Interviewer: What surface does this antibody Fv cover on its target, small ribosomal subunit protein bS16c from Phaeodactylum tricornutum?

The target sequence is: MLKLRLKRTGRKRSPSYRLVVMENTARRDGRPIEELGYYSPITKQYKFDVEKIKKWLDFGVKPTETVSSLLRKAEIIS

The starting Fv is: VH: QVQLQESGPGLVKPSQTLSLTCSFSGFSLSEYPSIVGWIRQPSGKGLEWLAYIYYDDRTRYNPSLKSRLTISKDTSKNQVSLKITSVTAADTAVYFCARVVSAAFDYWGQGTLVTVSS VL: DIQMTQSTSSLSASVGDRVTITCRASQRISKYLAWYQQKPGKAVKLLIYYASFLFSGVPSRFSGSGSGTDYTLTISSLQQEDFATYFCQQYYSSSPTFGQGTKLEIK

Backbone model:
Amino acid sequence: MLKLRLKRTGRKRSPSYRLVVMENTARRDGRPIEELGYYSPITKQYKFDVEKIKKWLDFGVKPTETVSSLLRKAEIIS
Amino acid sequence: QVQLQESGPGLVKPSQTLSLTCSFSGFSLSEYPSIVGWIRQPSGKGLEWLAYIYYDDRTRYNPSLKSRLTISKDTSKNQVSLKITSVTAADTAVYFCARVVSAAFDYWGQGTLVTVSS
Amino acid sequence: DIQMTQSTSSLSASVGDRVTITCRASQRISKYLAWYQQKPGKAVKLLIYYASFLFSGVPSRFSGSGSGTDYTLTISSLQQEDFATYFCQQYYSSSPTFGQGTKLEIK
């Protein structure tokens, strides 16, 4: 089962995240199928590929709870 | 474990409505991200997608057949139904139902043959 | 509609052979492509999704590759149970379409 999740990047004290599609069974450093954007929790800035995100959601990919919250704030999902 | 099984009338006369049922287990169509679709295969030919129904009641239809197709679900029975109106011999095929969860049709039924004949 | 073309309708090979089956899309599909195996009297099985990812439980002798419009399925060492018809399918558009199939016959 595939999920839309955040994958941590950046430095130890300055984390950033990539929004990715990856297998549910892939752990931690797993190789993402596709990167769909980024999110900075400190600045609350994000950039998401809305078209690709909607395609993956239409494929039945499940966002994590954190990603669902971000996508609602970005008005990509209801 | 995920399983799907089609049932249908076997034989349908031209101009009638073909009704098919997909019964499934191991998942719920009321839960995100489940999707069920119908695909058909005429004898010795390729696969043709017919319709999707989504967990959130969205539907999509093959544009070439859209006016004749209706897909619906009964989540309490774990069933999806497909109706094809005004059938002709061209609708003779094996009909499959299948699930989409992880990007593609990941689990299929065995298929059910429907023959349209006088 | 996006047309999917499998140029070879039938292919013969022996157990142990490396077999490659090709599929071409009428436009770029960004790796939103799956491969299926169909055997008579059995449910269709998903082999490969997103062009190159192996579905759970599929033997590692199966692999997929490609990008843009050109995609391949490879069986690295053909087994007796691999006699089947193989289909590609795009899911880039909201109207998925299938290739016409390649029947693999084992000598």

Designer: It covers the N-terminal M1 and L2, strand residues E23 and I33, a helix from K55 to F59, and the loop from G60 to P63. Target residues have no prefix, while H: and L: mark the heavy and light chains, each numbered sequentially. All structures and effects here are computed predictions for the interface, not measurements.

Interviewer: How does H:Y54E with L:F53N fare?

Designer: H:Y54 rests against D58, and L:F53 against I33. With both replaced, predicted affinity falls. Neither new side chain can be placed reliably, though losing aromatic packing is a plausible cause.

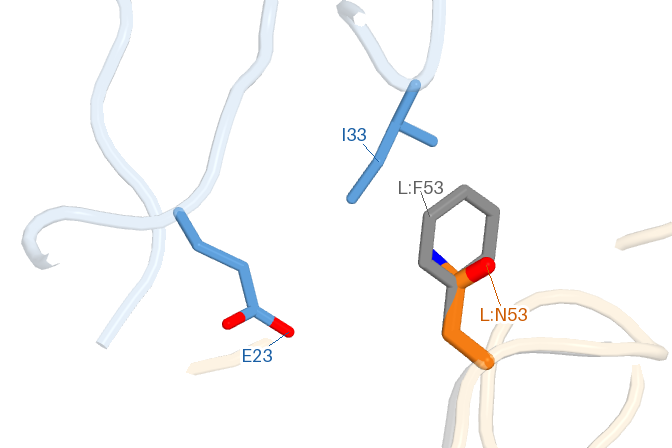
L:F53N, overlaid on the earlier pose near E23 and I33, with the old side chain gray, the new one orange and target residues blue. Only one of the repeated predictions is pictured each time, with dashes for its possible hydrogen bonds; a bond that most other predictions lack is treated as absent in the text.

Interviewer: What about L:Y49K?

Designer: This framework tyrosine touches L2 and hydrogen-bonds to E23. The design ranks lower. Lysine's position is uncertain; it might pair with E23, but probably cannot replace the ring's packing.

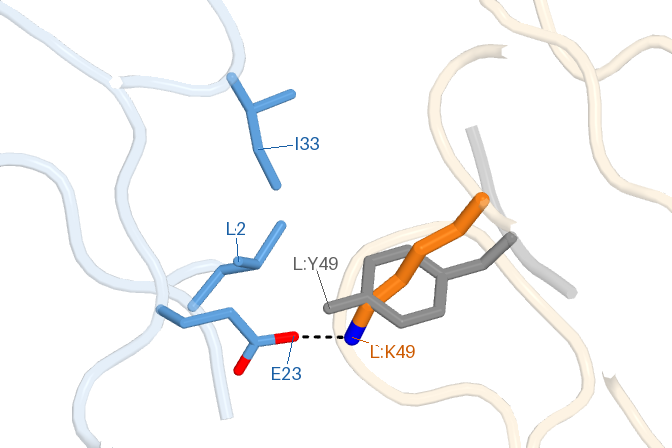
L:Y49K beside target L2, E23 and I33.

Interviewer: And H:R60H?

Designer: H:R60 forms a salt bridge with D58, and the swap is expected to reduce affinity. The new geometry is unclear, but histidine, shorter and mostly neutral, seems a poorer partner for aspartate.

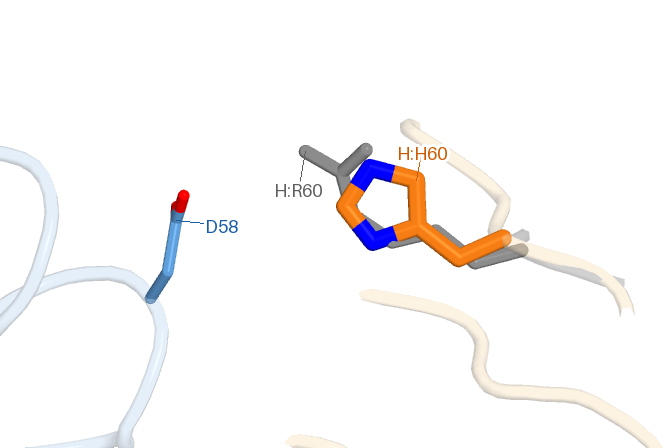
H:R60H beside target D58.

Interviewer: What happens with H:P33A and H:V101D together?

Designer: H:P33 in CDR-H1 touches G60, and H:V101 in CDR-H3 touches M1. Predicted affinity rises sharply, making this the working design. H:A33 reaches K62 as well as G60, and H:D101 stays against M1. Nearby, H:Y32 gains contact with I77 and a hydrogen bond to the S78 backbone, while H:I35 meets G60. Removing proline may let the loop settle, and aspartate may suit the positive N-terminus and K62, but their contributions cannot be separated.

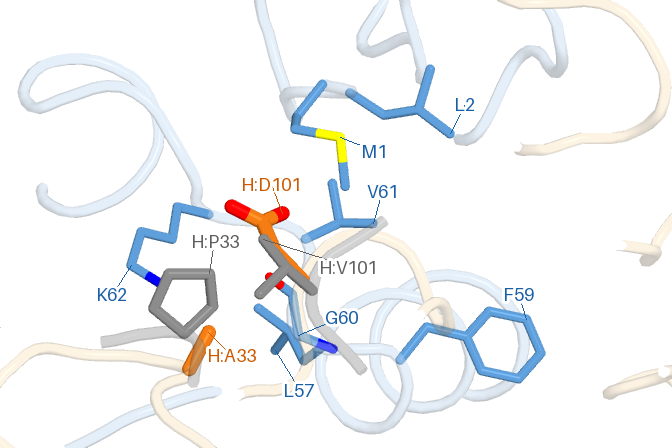
H:P33A and H:V101D with target M1, G60 and K62.

Interviewer: From there, H:Y54R with H:D101E?

Designer: The existing residues lie against D58 and M1, respectively. Computed binding goes down. Arginine forms a salt bridge with D58, and glutamate forms one with K62 while still touching M1, so the contacts do not explain the loss.

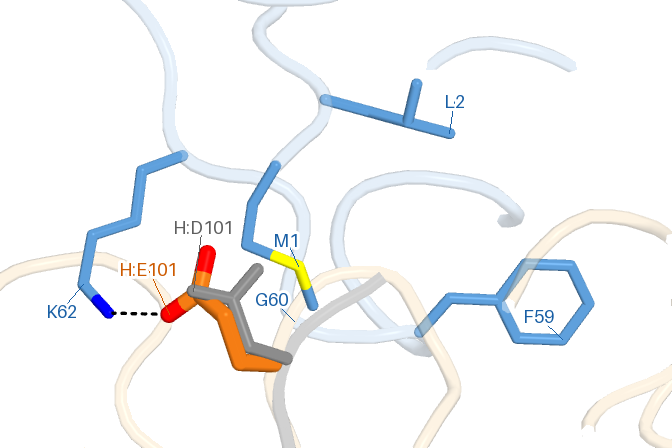
H:D101E near target M1 and K62.

Interviewer: How about H:D101Y with H:A103R?

Designer: H:D101 touches M1, while H:A103 sits against F59, their backbones hydrogen-bonded. The pair is predicted to destabilize the complex severely. Neither replacement has a dependable modelled position, so crowding of CDR-H3 is only a guess.

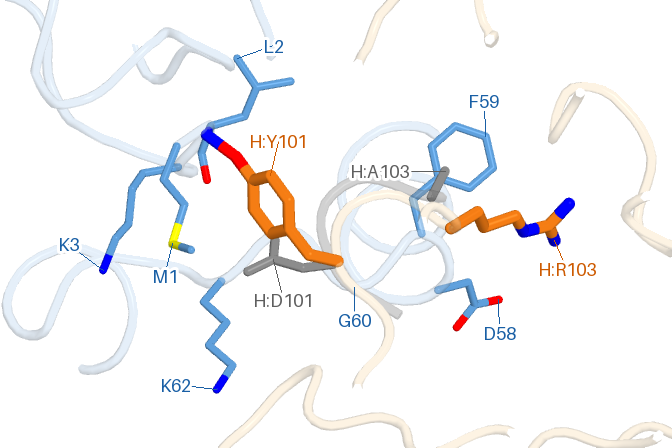
H:D101Y and H:A103R near target M1, F59 and K62.

Interviewer: What does H:Y32L do?

Designer: The tyrosine contacts I77 and hydrogen-bonds to the S78 backbone. Leucine is expected to enhance affinity and joins the working design. It gives up that bond but nestles against P63 and I77, suggesting that this patch favors a compact nonpolar side chain.

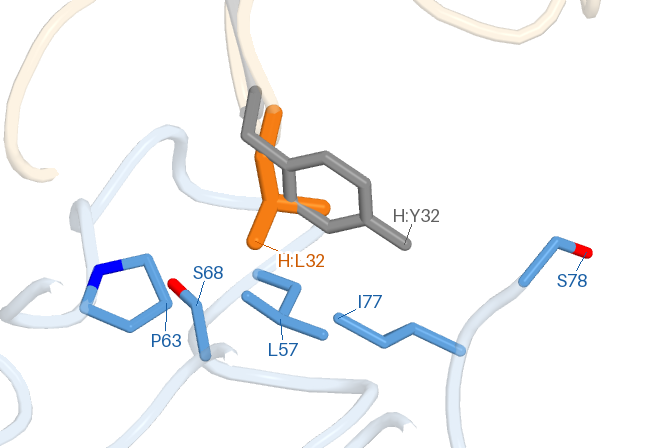
H:Y32L among target P63, I77 and S78.

Interviewer: And H:S102W?

Designer: This CDR-H3 serine lies against L2 and hydrogen-bonds to the backbones of L2 and F59. The design ranks far lower. Tryptophan touches M1 instead, and H:D101 and L:Y49 both lose M1, although H:D101 gains a salt bridge with K62. The ring probably cannot fit where serine does.

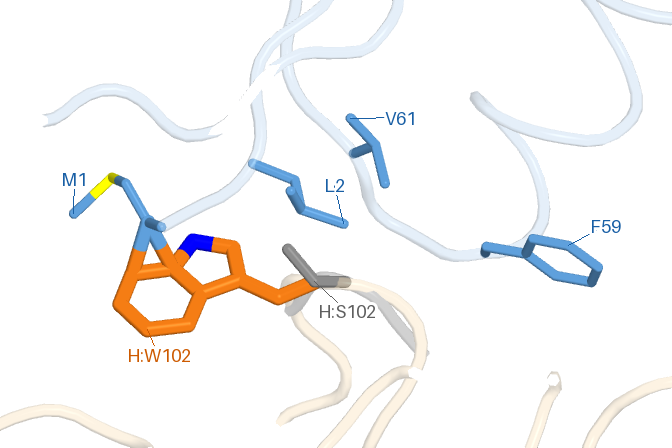
H:S102W with target M1, L2, F59 and V61.

Interviewer: What about H:S102H?

Designer: It replaces the same serine, bonded to L2 and F59. Predicted affinity falls steeply. Histidine also trades those bonds for contact with M1, which H:D101 and L:Y49 again lose. Even a smaller ring appears too bulky.

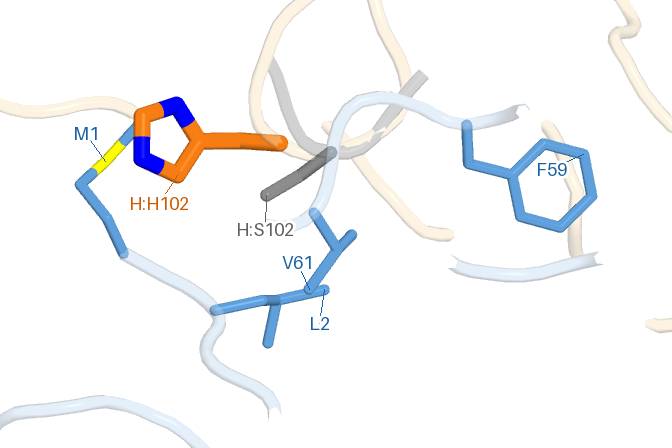
H:S102H with target M1, L2, F59 and V61.

Interviewer: How does H:A103G with L:Y91F compare?

Designer: Both face F59: the alanine packs and bonds through its backbone, while the CDR-L3 tyrosine only grazes it. The pair is predicted to stabilize the complex, and both swaps enter the working design. Glycine keeps the backbone bond, and L:F91 now packs against F59. Removing a methyl and a hydroxyl may let the rings meet, though neither swap is assessed alone.

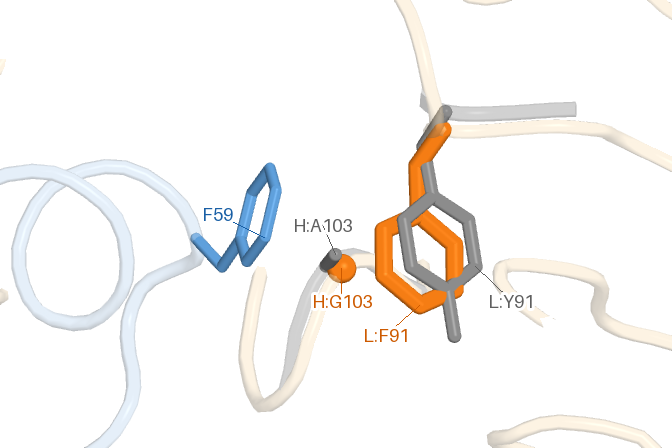
H:A103G and L:Y91F around target F59.

Interviewer: And H:R60K with H:S102Y?

Designer: By now H:R60 only brushes D58, while H:S102 still holds L2 and F59. Computed binding goes down a long way. Lysine finds no consistent partner. Tyrosine touches M1 and L2 and keeps the F59 bond, but loses the L2 bond, and M1 parts from H:D101, L:Y49 and L:F55. That resembles the apparent crowding by the other rings.

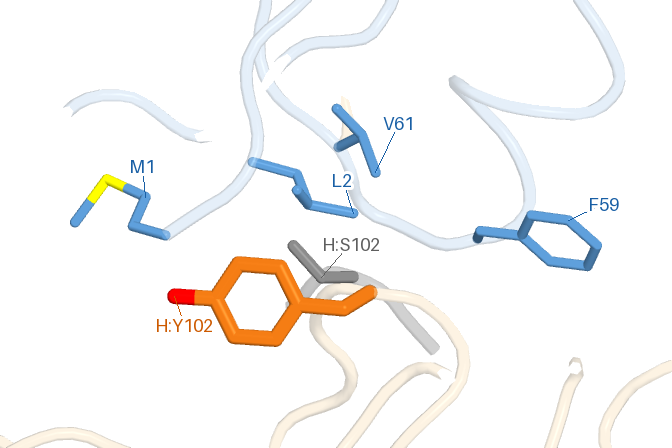
H:S102Y near target M1, L2 and F59.

Interviewer: What comes of H:R58S with L:Y32M?

Designer: H:R58 makes a salt bridge with D58; L:Y32 hydrogen-bonds to K55 and lies against W56 and F59. Predicted affinity is about level, and the working design stays. Both polar links disappear, but methionine preserves the packing. New contacts elsewhere, including a backbone bond between H:S102 and G60, may compensate.

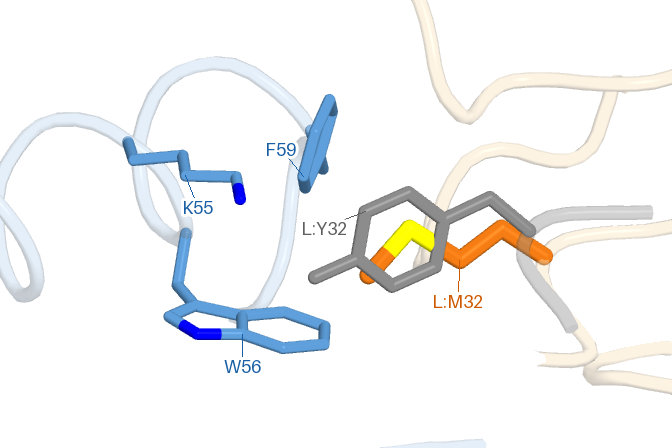
L:Y32M beside target K55, W56 and F59.

Interviewer: And H:E31L with H:S102E?

Designer: H:E31 hardly reaches K62, and the serine bridges L2 and F59. These swaps are expected to reduce affinity greatly. Leucine makes no lasting contact. Glutamate retains serine's hydrogen bonds but also presses on M1 and V61, while H:D101 and L:Y49 lose M1. Keeping the bonds seems insufficient when the packing around M1 is disturbed.

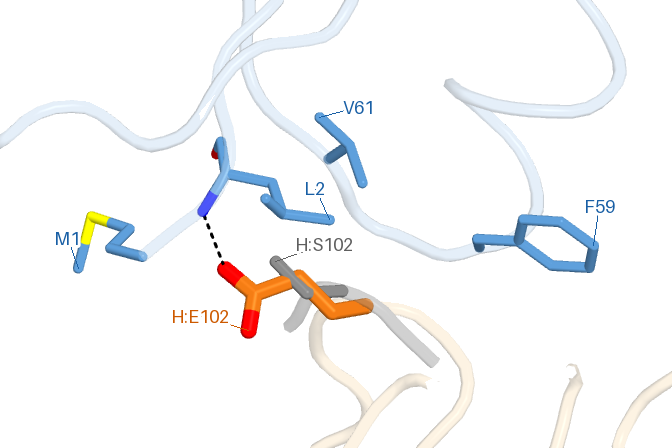
H:S102E with target M1, L2, F59 and V61.

Interviewer: What about H:D101I with L:F91M?

Designer: The aspartate contacts M1, and the phenylalanine F59. This design ranks lower. Isoleucine touches M1 and K62, methionine scarcely meets F59, and L:Y32 loses its bond to K55. The cost could lie in the missing charge, the missing ring or both.

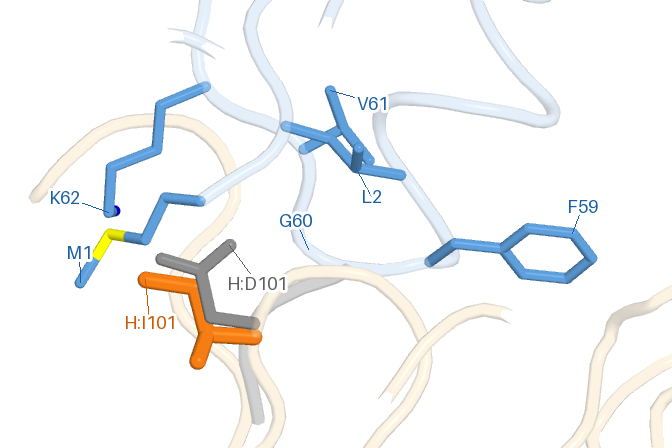
H:D101I near target M1 and K62.

Interviewer: How does H:R58K with L:Y49R turn out?

Designer: H:R58 pairs with D58. L:Y49 covers M1, L2 and E23, hydrogen-bonding to E23 and the M1 backbone. Predicted affinity falls sharply. Lysine keeps the salt bridge, and neighboring residues gain bonds to D58, but L:R49 touches only L2. H:D101 also loses M1, and H:S102 its L2 bond. Together with L:Y49K, this suggests that the tyrosine matters.

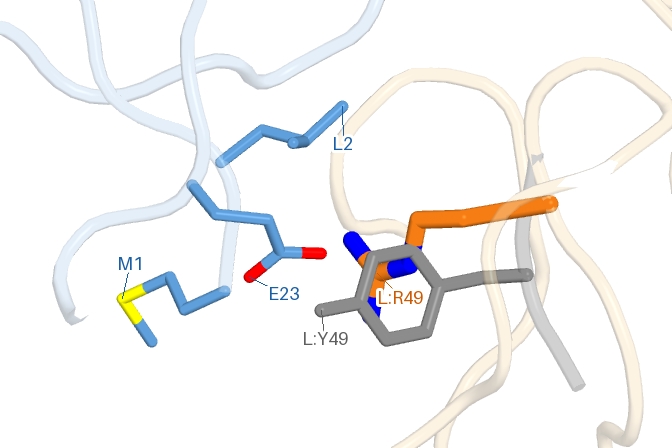
L:Y49R beside target M1, L2 and E23.

Interviewer: And H:E31D with L:F53L?

Designer: H:E31 skims K62, while L:F53 spans L2, E23 and I33. Computed binding is essentially unchanged, and neither swap is kept. Aspartate stays marginal and leucine touches only E23, so the ring's wider reach may add little.

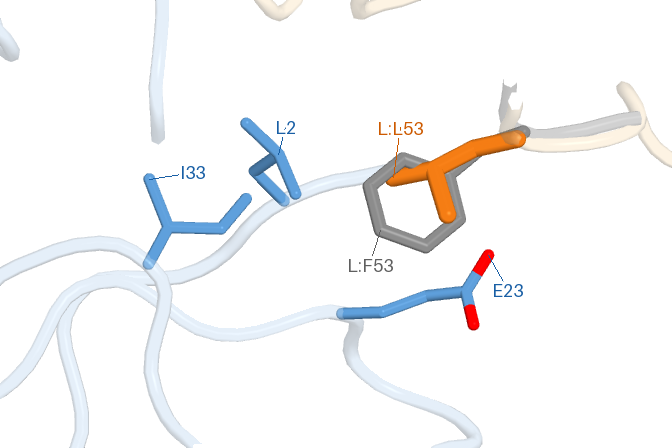
L:F53L beside target L2, E23 and I33.

Interviewer: What about H:D101R with H:S102W?

Designer: The aspartate rests on M1, and the serine bonds to L2 and F59. The combination is predicted to destabilize the complex. Tryptophan keeps those bonds here and touches M1 and V61, but L:F55 loses M1, and arginine sits close to the likewise positive K62. Repulsion and crowding may both contribute.

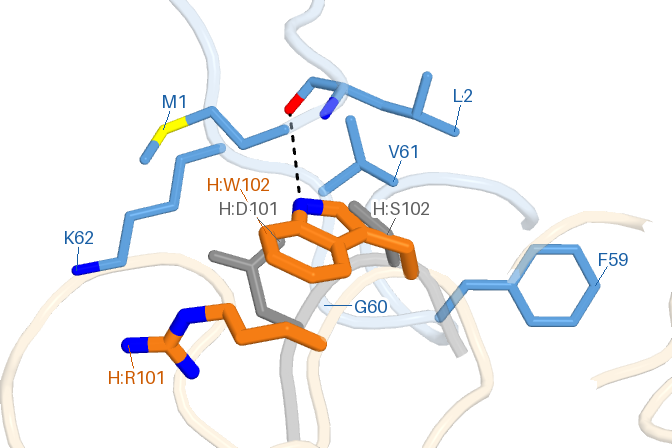
H:D101R and H:S102W near target M1, L2, F59 and K62.

Interviewer: Which design ranks highest overall?

Designer: The one carrying H:Y32L, H:P33A, H:V101D, H:A103G and L:Y91F. Its predicted affinity is far above that of the start, and its interface is modelled with confidence.

Its sequence is: VH: QVQLQESGPGLVKPSQTLSLTCSFSGFSLSELASIVGWIRQPSGKGLEWLAYIYYDDRTRYNPSLKSRLTISKDTSKNQVSLKITSVTAADTAVYFCARVDSGAFDYWGQGTLVTVSS VL: DIQMTQSTSSLSASVGDRVTITCRASQRISKYLAWYQQKPGKAVKLLIYYASFLFSGVPSRFSGSGSGTDYTLTISSLQQEDFATYFCQQFYSSSPTFGQGTKLEIK

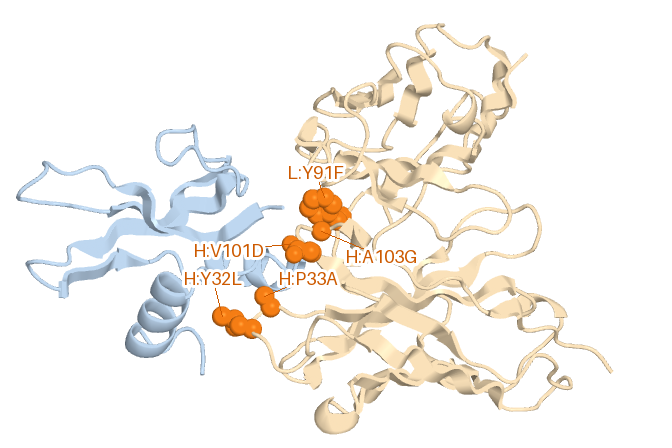
The final complex, with the target pale blue, the binder pale orange and side chains that differ from the start as orange spheres.

Interviewer: So what does this target want from a binder?

Designer: Around M1, L2 and F59, the predictions favor a compact CDR-H3: aspartate at H:101, serine at H:102 for bonds to the target backbone, and glycine at H:103 paired with phenylalanine at L:91. They also favor tyrosine at L:49 against M1 and E23, leucine at H:32 against P63 and I77, and alanine at H:33 beside G60. H:Y54 and H:R58 cover D58, although H:R58, like L:Y32 and L:F53, tolerates a change within a paired swap.

They disfavor larger side chains at H:102, positive charge at L:49 and probably at H:101, and swaps that disturb the packing around M1. An added salt bridge does not guarantee higher predicted affinity.